A phenylalanine sat one residue short of the target's C terminus, offering a large aromatic face at the edge of a site made mostly of loops. The target was a 4-fold beta flower domain-containing protein from the Patescibacteria group, and the starting design was a 63-residue minibinder with two helices facing it. Everything said here about structures and binding came from computational prediction, not measurement.

Target sequence: MEEIDVIYNRYGTPMLRLLEDGRLVSFTGKSIGFIKESNLFNYSGEYCGWFENGIMRDQNGHCVGFGENASDFPAPFFPFKQFKPFPGFVEFEPFRPFTGFIPFKPLKTFSWSEKDPISLFFK

Starting design: MKYTLEELKRMSRRLLRKSSRAARGAVEADDEEDAEYYFRKFNQYDEKGLKVLELIREAEAAQ

Here is the predicted structure of the unmutated complex.
Amino acid sequence: MEEIDVIYNRYGTPMLRLLEDGRLVSFTGKSIGFIKESNLFNYSGEYCGWFENGIMRDQNGHCVGFGENASDFPAPFFPFKQFKPFPGFVEFEPFRPFTGFIPFKPLKTFSWSEKDPISLFFK
Amino acid sequence: MKYTLEELKRMSRRLLRKSSRAARGAVEADDEEDAEYYFRKFNQYDEKGLKVLELIREAEAAQ
Repeated sequence: MEEIDVIYNRYGTPMLRLLEDGRLVSFTGKSIGFIKESNLFNYSGEYCGWFENGIMRDQNGHCVGFGENASDFPAPFFPFKQFKPFPGFVEFEPFRPFTGFIPFKPLKTFSWSEKDPISLFFK
Repeated sequence: MKYTLEELKRMSRRLLRKSSRAARGAVEADDEEDAEYYFRKFNQYDEKGLKVLELIREAEAAQ
């Protein structure tokens, strides 16, 4: 299972690995959420935000995190990327639930979210 | 006393299971206080898991 991107928080800390099957996994190997047609879901099937042009956004259009080649606009200033830890063995994926309602996307903002790339998937 | 590589790997797998259970609890919780409690537990186990993975990499590099 190949890593195709890494998602960094507002401080440049690497938080999640995007795998080729659409999983977002922590560096310890935990499946945190998954992407389906640019939309982000947790494992209860709840819509959490979206990932577009290398930027992860919350339901207010604020930037949650950025990828290796982020190019979306508008966007905040991105910090330098910190060193990635060596990843752990990726666990077997939990069963993917039916996904919930996908609301209309808000306007994108220049602001950072109160959420980070992991906490986006939790209440 | 240092742990063997096999002991570290068992610790890592156990920590991953605990963090996964806590994450599920956080997502499935009925009220906000329970969700916050389980999310804190997830973070505690995940942080320990990263430290154990670092020890494993160090032990493997020394072989």

That phenylalanine was Phe122. Every change was made in the binder, and three-letter names refer to the target unless marked as the binder's.

The first step changed valine 27 to isoleucine in the first helix, where the valine rested against Ser44 and Phe122. The prediction made this a likely improvement, and the variant became the current lead. Isoleucine kept the same partners, so its extra carbon may simply have filled the space beside the ring more snugly.

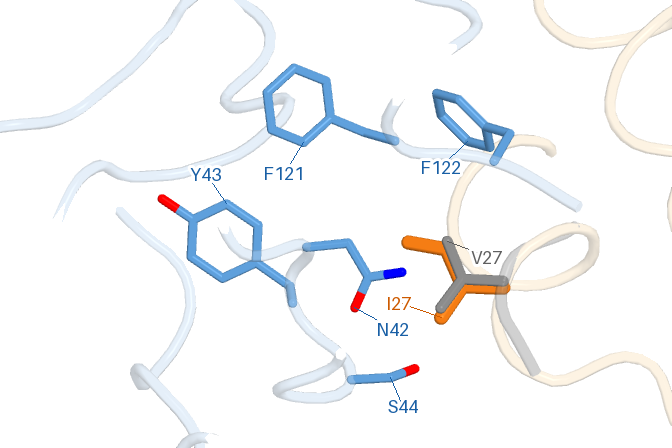
Valine 27 to isoleucine near the target's Tyr43, Ser44 and Phe122, with the old side chain gray, the new one orange and target residues blue. Here and below, any dashes link polar atoms that lie close in one sampled model; a bond that most other predictions lack is treated as absent in the text.

Step two combined isoleucine 27 to arginine with two changes in the second helix, phenylalanine 39 to proline and leucine 50 to tyrosine. Besides the contacts at 27, the phenylalanine had touched Ile118, Ser119 and Phe122, and the leucine Phe27 and Thr28. With these in place, the binder was predicted to fall far short of the current lead. No reliable complex emerged. A mid-helix proline was an obvious suspect, though the three could not be separated.

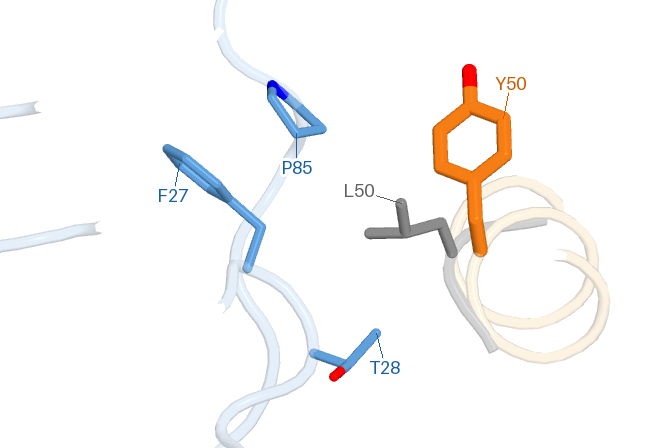
Leucine 50 to tyrosine, overlaid on the earlier pose beside Phe27, Thr28 and Pro85.

Next came phenylalanine 42 to tyrosine and leucine 50 to asparagine. The ring at 42, also in the second helix, lay on Ile32 and Ile118, and the leucine on Phe27 and Thr28. Following these changes, the target was expected to be bound far less well, and the binder's placement became uncertain. Both put polar groups into greasy contacts, where shedding water is costly.

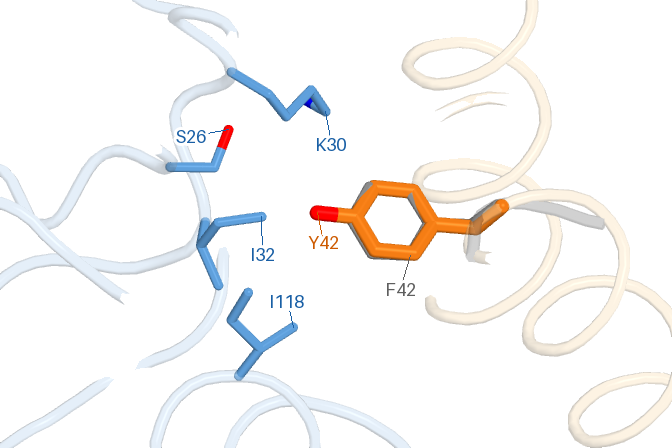
Phenylalanine 42 to tyrosine, overlaid on the earlier pose among Ser26, Lys30, Ile32 and Ile118.

Step four changed alanine 29 to leucine in the loop between the helices, where the current lead made no consistent target contact. The computed effect on engagement was negligible, and the change was set aside. The leucine hydrogen-bonded to Lys123, but through its backbone, and the binder's Phe42 gained contact with Phe122. Neither addition translated into a clear gain.

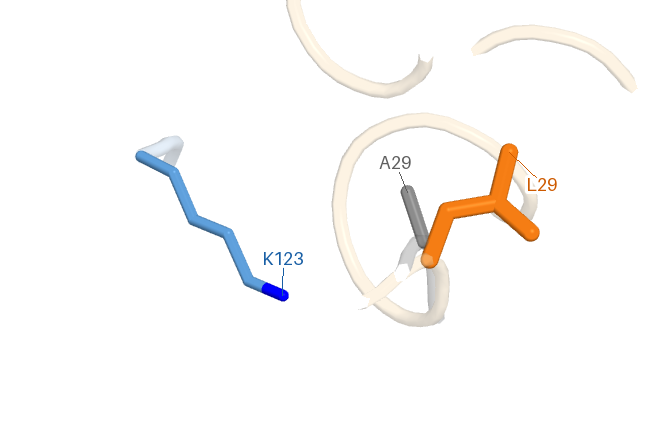
Alanine 29 to leucine beside Lys123.

Step five brought together serine 20 to alanine, phenylalanine 42 to leucine and leucine 50 to phenylalanine. The serine, in the first helix, touched Lys30 and hydrogen-bonded to Glu91, while the others covered the isoleucine pair and the Phe27 loop. Of the two designs, the current lead was by far the better predicted binder. The variant had no dependable pose, and the lost hydroxyl or either reshaped hydrophobic contact could have been responsible.

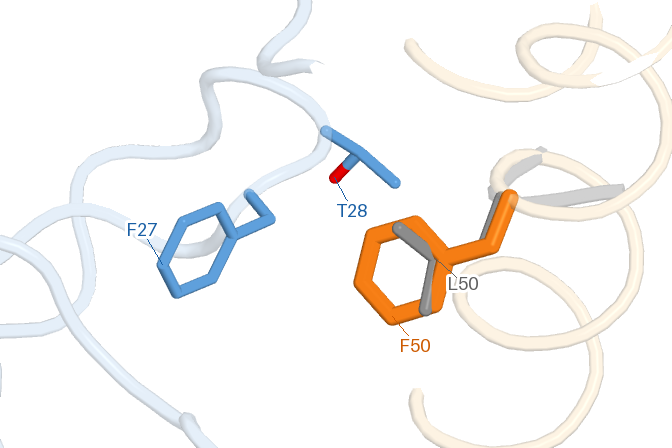
Leucine 50 to phenylalanine, overlaid on the earlier pose next to Phe27 and Thr28.

Step six changed alanine 23 to valine, at a first-helix position lying against Phe122. This was a likely setback in the prediction and was dropped. Valine reached Lys30 as well as Phe122, and the binder's Ser20 gained a hydrogen bond to Lys30, but its Ile27 lost Phe122. In these surroundings, the branched side chain may have crowded its neighbor off the ring.

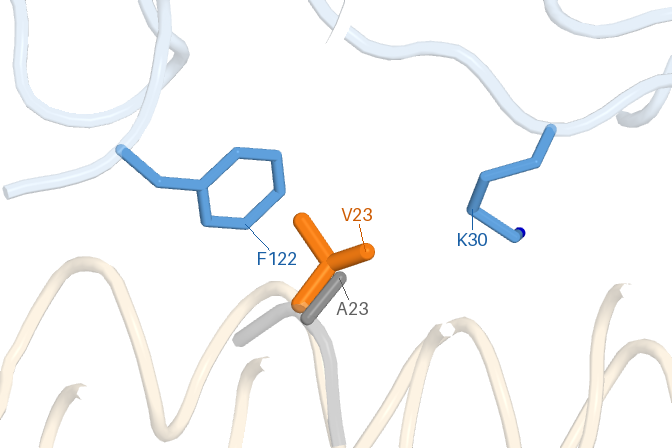
Alanine 23 to valine with Lys30 and Phe122.

Step seven tried leucine 16 to phenylalanine, aspartate 46 to lysine and arginine 57 to histidine. The first-helix leucine leaned on Lys30; along the second helix, the aspartate hydrogen-bonded to Thr28 and the arginine lay against Phe86. Carrying all three, the binder badly underperformed the current lead in the model, with no trustworthy docking. Replacing a hydrogen-bond acceptor with a positive charge near Lys30 was one plausible cause.

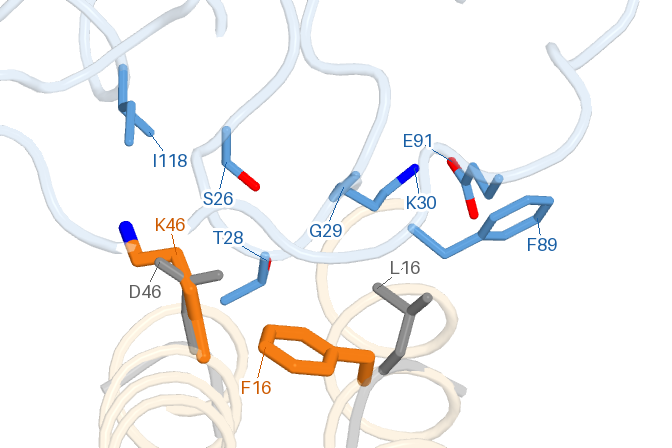
Leucine 16 to phenylalanine and aspartate 46 to lysine, overlaid on the earlier pose near Ser26, Thr28, Lys30 and Glu91.

Step eight made serine 20 to alanine by itself, at the residue touching Lys30 and bonded to Glu91. Afterward, predicted binding was far poorer, and the complex could not be placed with confidence. Alanine suits a helix and differs only by the missing hydroxyl, so that polar group probably mattered. This loss alone could have accounted for step five.

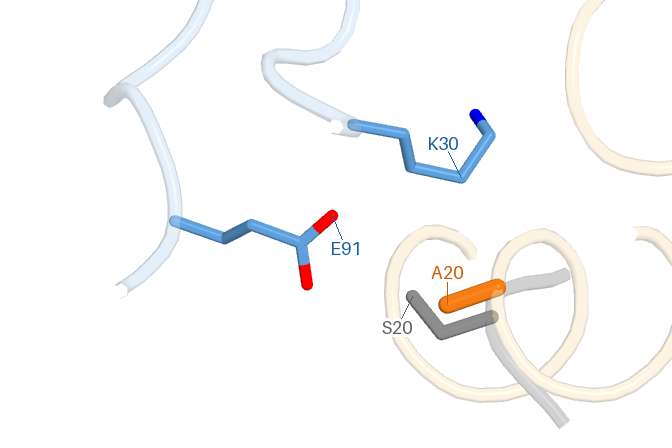
Serine 20 to alanine beside Lys30 and Glu91.

Step nine changed phenylalanine 39 to arginine, phenylalanine 42 to methionine and arginine 57 to glycine. Between them, the old residues had covered Ile32, Ile118, Ser119, Phe122 and Phe86. Modelled engagement was greatly reduced, leaving no convincing arrangement. Two rigid rings had given way to flexible chains, and glycine tends to loosen a helix, but no single culprit could be named.

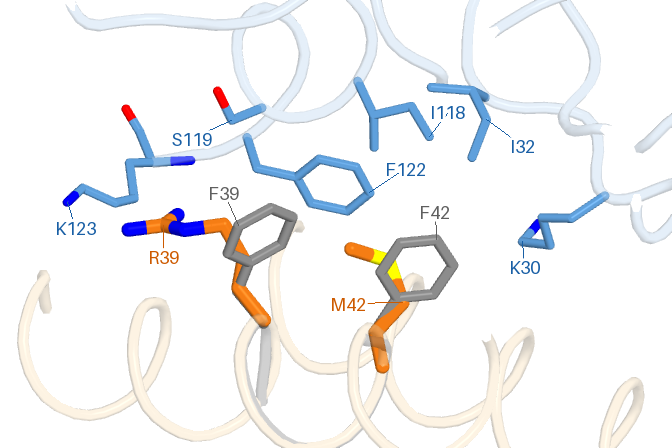
Phenylalanine 42 to methionine and phenylalanine 39 to arginine, overlaid on the earlier pose near Ile32, Ile118, Ser119 and Phe122.

Step ten took serine 20 to arginine, isoleucine 27 to phenylalanine and arginine 57 to phenylalanine. These positions had faced Lys30 and Glu91, Ser44 and Phe122, and Phe86, respectively. Between variant and current lead, the prediction strongly favored the lead. The variant found no settled position, perhaps because a long cation beside Lys30 or a ring at 27 fitted poorly.

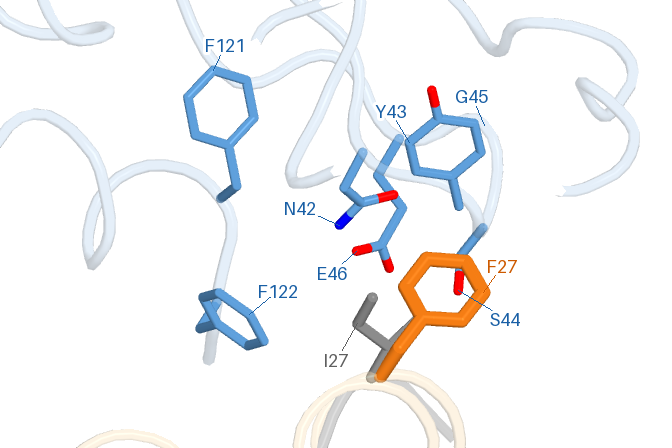
Isoleucine 27 to phenylalanine, overlaid on the earlier pose by Asn42, Tyr43, Ser44 and Phe122.

Step eleven paired alanine 29 to leucine with aspartate 46 to glutamate. The alanine had no stable partner, and the aspartate bonded to Thr28. The pair was predicted to be an improvement, and both entered the current lead. Glutamate hydrogen-bonded to Ser26 as well as Thr28 and lay against the threonine, while the contacts gained in step four returned. Since the leucine alone had been neutral, the acid's longer reach was the likelier explanation, though cooperation remained possible. The binder's Ser20 lost its bond to Glu91, so that particular pairing appeared dispensable here.

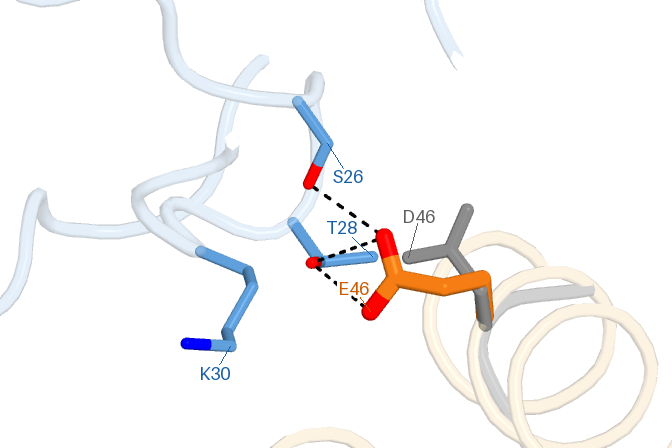
Aspartate 46 to glutamate with Ser26, Thr28 and Lys30.

Step twelve changed isoleucine 27 to glutamine and phenylalanine 39 to tryptophan. The isoleucine now touched Asn42 and Phe122, with a backbone bond to Lys123, and the phenylalanine met Ser119 and Phe122. With both in place, the binder was expected to trail the current lead by a wide margin. Its pose was unresolved; added polarity on one side of Phe122, or added bulk on the other, may have spoiled the fit.

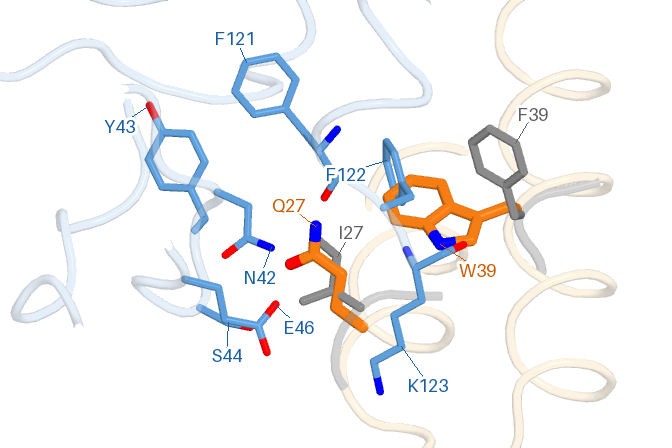
Isoleucine 27 to glutamine and phenylalanine 39 to tryptophan, overlaid on the earlier pose around Asn42, Phe122 and Lys123.

Step thirteen changed only glutamate 46 to leucine, at the side chain bonded to Ser26 and Thr28. Following this, the target was predicted to be held far more weakly, with no credible binding mode. Leucine could supply bulk but accept no side-chain hydrogen bonds, which suggested that these hydroxyls needed a polar partner.

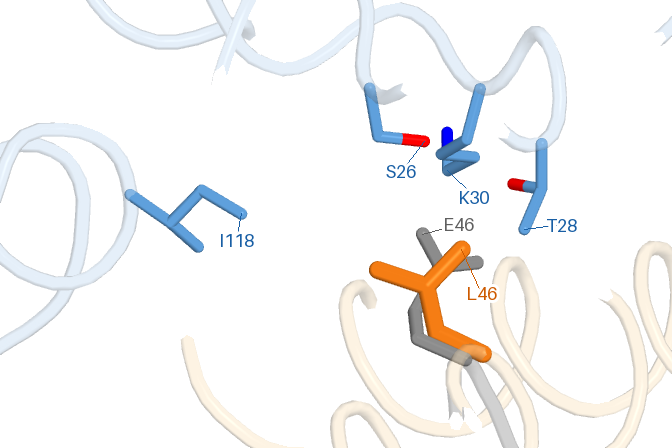
Glutamate 46 to leucine, overlaid on the earlier pose near Ser26, Thr28 and Lys30.

Step fourteen combined alanine 23 to valine, isoleucine 27 to tryptophan and leucine 50 to phenylalanine. The first two had shared Phe122, the isoleucine also meeting Asn42 and Lys123, while the leucine touched Phe27, Thr28 and Pro85. Computed engagement dropped sharply. Yet the tryptophan spread across Ile32, Asn42, Tyr43 and Phe122 and bonded to the Phe121 backbone, and the valine again reached Lys30. Position 50 did lose Pro85, and position 27 its Lys123 bond, but the contacts did not explain so large a fall.

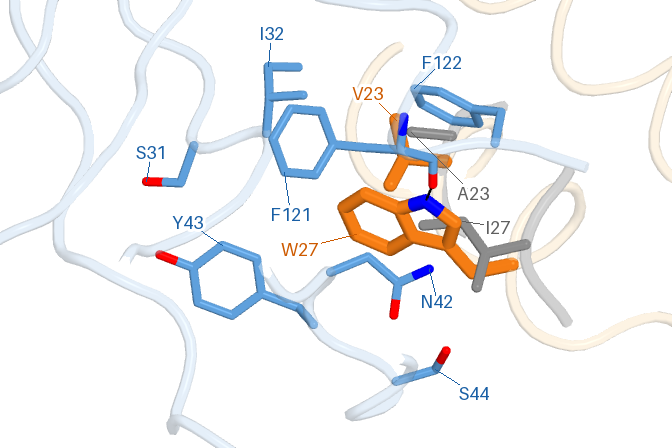
Isoleucine 27 to tryptophan and alanine 23 to valine near Ile32, Asn42, Tyr43, Phe121 and Phe122.

Step fifteen made serine 20 to valine, phenylalanine 42 to aspartate and glutamate 46 to lysine. The serine had touched Lys30, the ring Ile32, Ile118 and Phe122, and the acid Ser26 and Thr28. Of the two designs, the current lead was the far stronger binder by prediction. The variant's position was indeterminate, plausibly because it put a charge into a hydrophobic patch while giving up both the hydroxyl and the acid at 46.

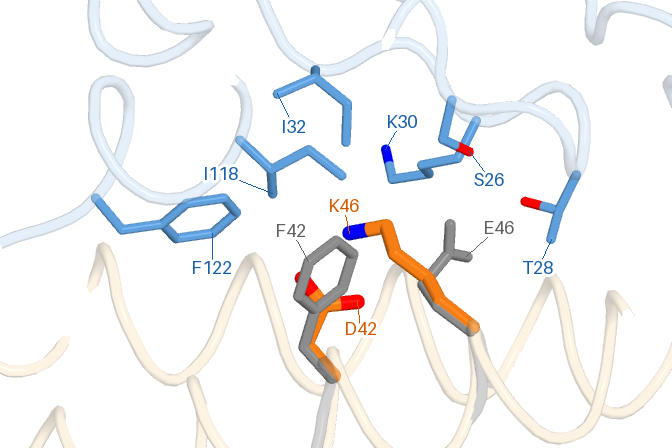
Phenylalanine 42 to aspartate and glutamate 46 to lysine, overlaid on the earlier pose near Ser26, Thr28, Ile32 and Ile118.

Step sixteen changed leucine 16 to glutamine, alanine 23 to valine and phenylalanine 39 to alanine. The leucine had rested on Lys30, the alanine on Phe122, and the phenylalanine on Ser119 and Phe122. Together they were a large predicted improvement, and all were kept. Glutamine hydrogen-bonded to Lys30 and to both the side chain and backbone of Thr28. Valine lay against Lys30, and the new alanine still touched Phe122. Elsewhere in the binder, Ser20 traded packing on Lys30 for a hydrogen bond, Ala26 made a backbone-to-backbone bond with Lys123, and Ile27 reached Tyr43. The amide probably suited this polar loop, and shrinking 39 may have made room for a valine that had been unfavorable alone, but the credit could not be divided.

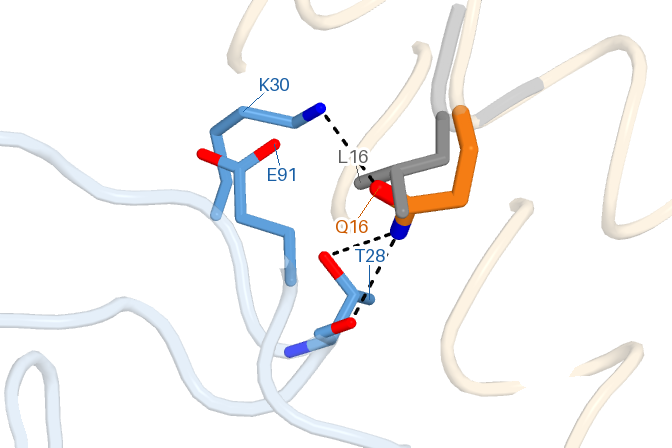
Leucine 16 to glutamine with Thr28, Lys30 and Glu91.

That variant was the best overall, with a confidently modelled interface and far better predicted binding than the start. It carried Gln16, Val23, Ile27, Leu29, Ala39 and Glu46 as its changes.

Final design: MKYTLEELKRMSRRLQRKSSRAVRGAIELDDEEDAEYYARKFNQYEEKGLKVLELIREAEAAQ

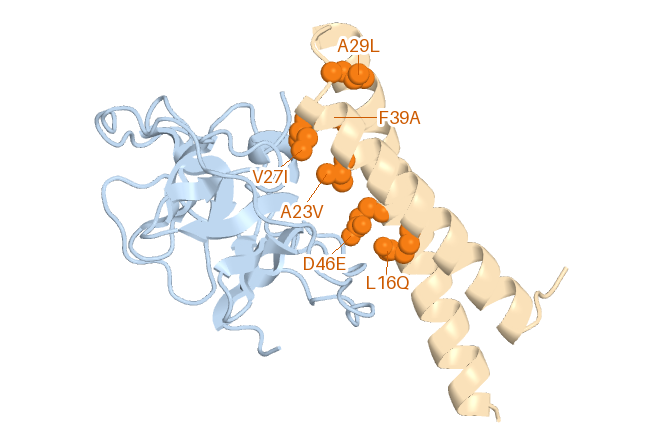
The whole final complex, with the target pale blue, the binder pale orange and side chains differing from the start as orange spheres.

The predictions favored polar partners for the target loop running from Ser26 to Lys30: glutamate at binder position 46, a small hydroxyl at 20 and, within the final combination, glutamine at 16. Around Phe122 they favored compact nonpolar groups, with isoleucine at 27 and alanines at 26 and 39, while the binder's backbone at 26 and 29 held Lys123. Phenylalanine 42 covered Ile32 and Ile118, leucine 50 met Phe27 and Pro85, and leucine 53 and arginine 57 extended the interface to Gly88 and Phe86, although none of these four was varied alone.

The clearest things to avoid were stripping the hydroxyl from 20, making 46 hydrophobic, and adding valine at 23 without other adjustments. Aromatic or polar replacements at 27 and every replacement at 42, 50 or 57 also scored poorly, though only in combinations. Overall, the models preferred well-placed hydrogen bonds and close-fitting side chains to added bulk.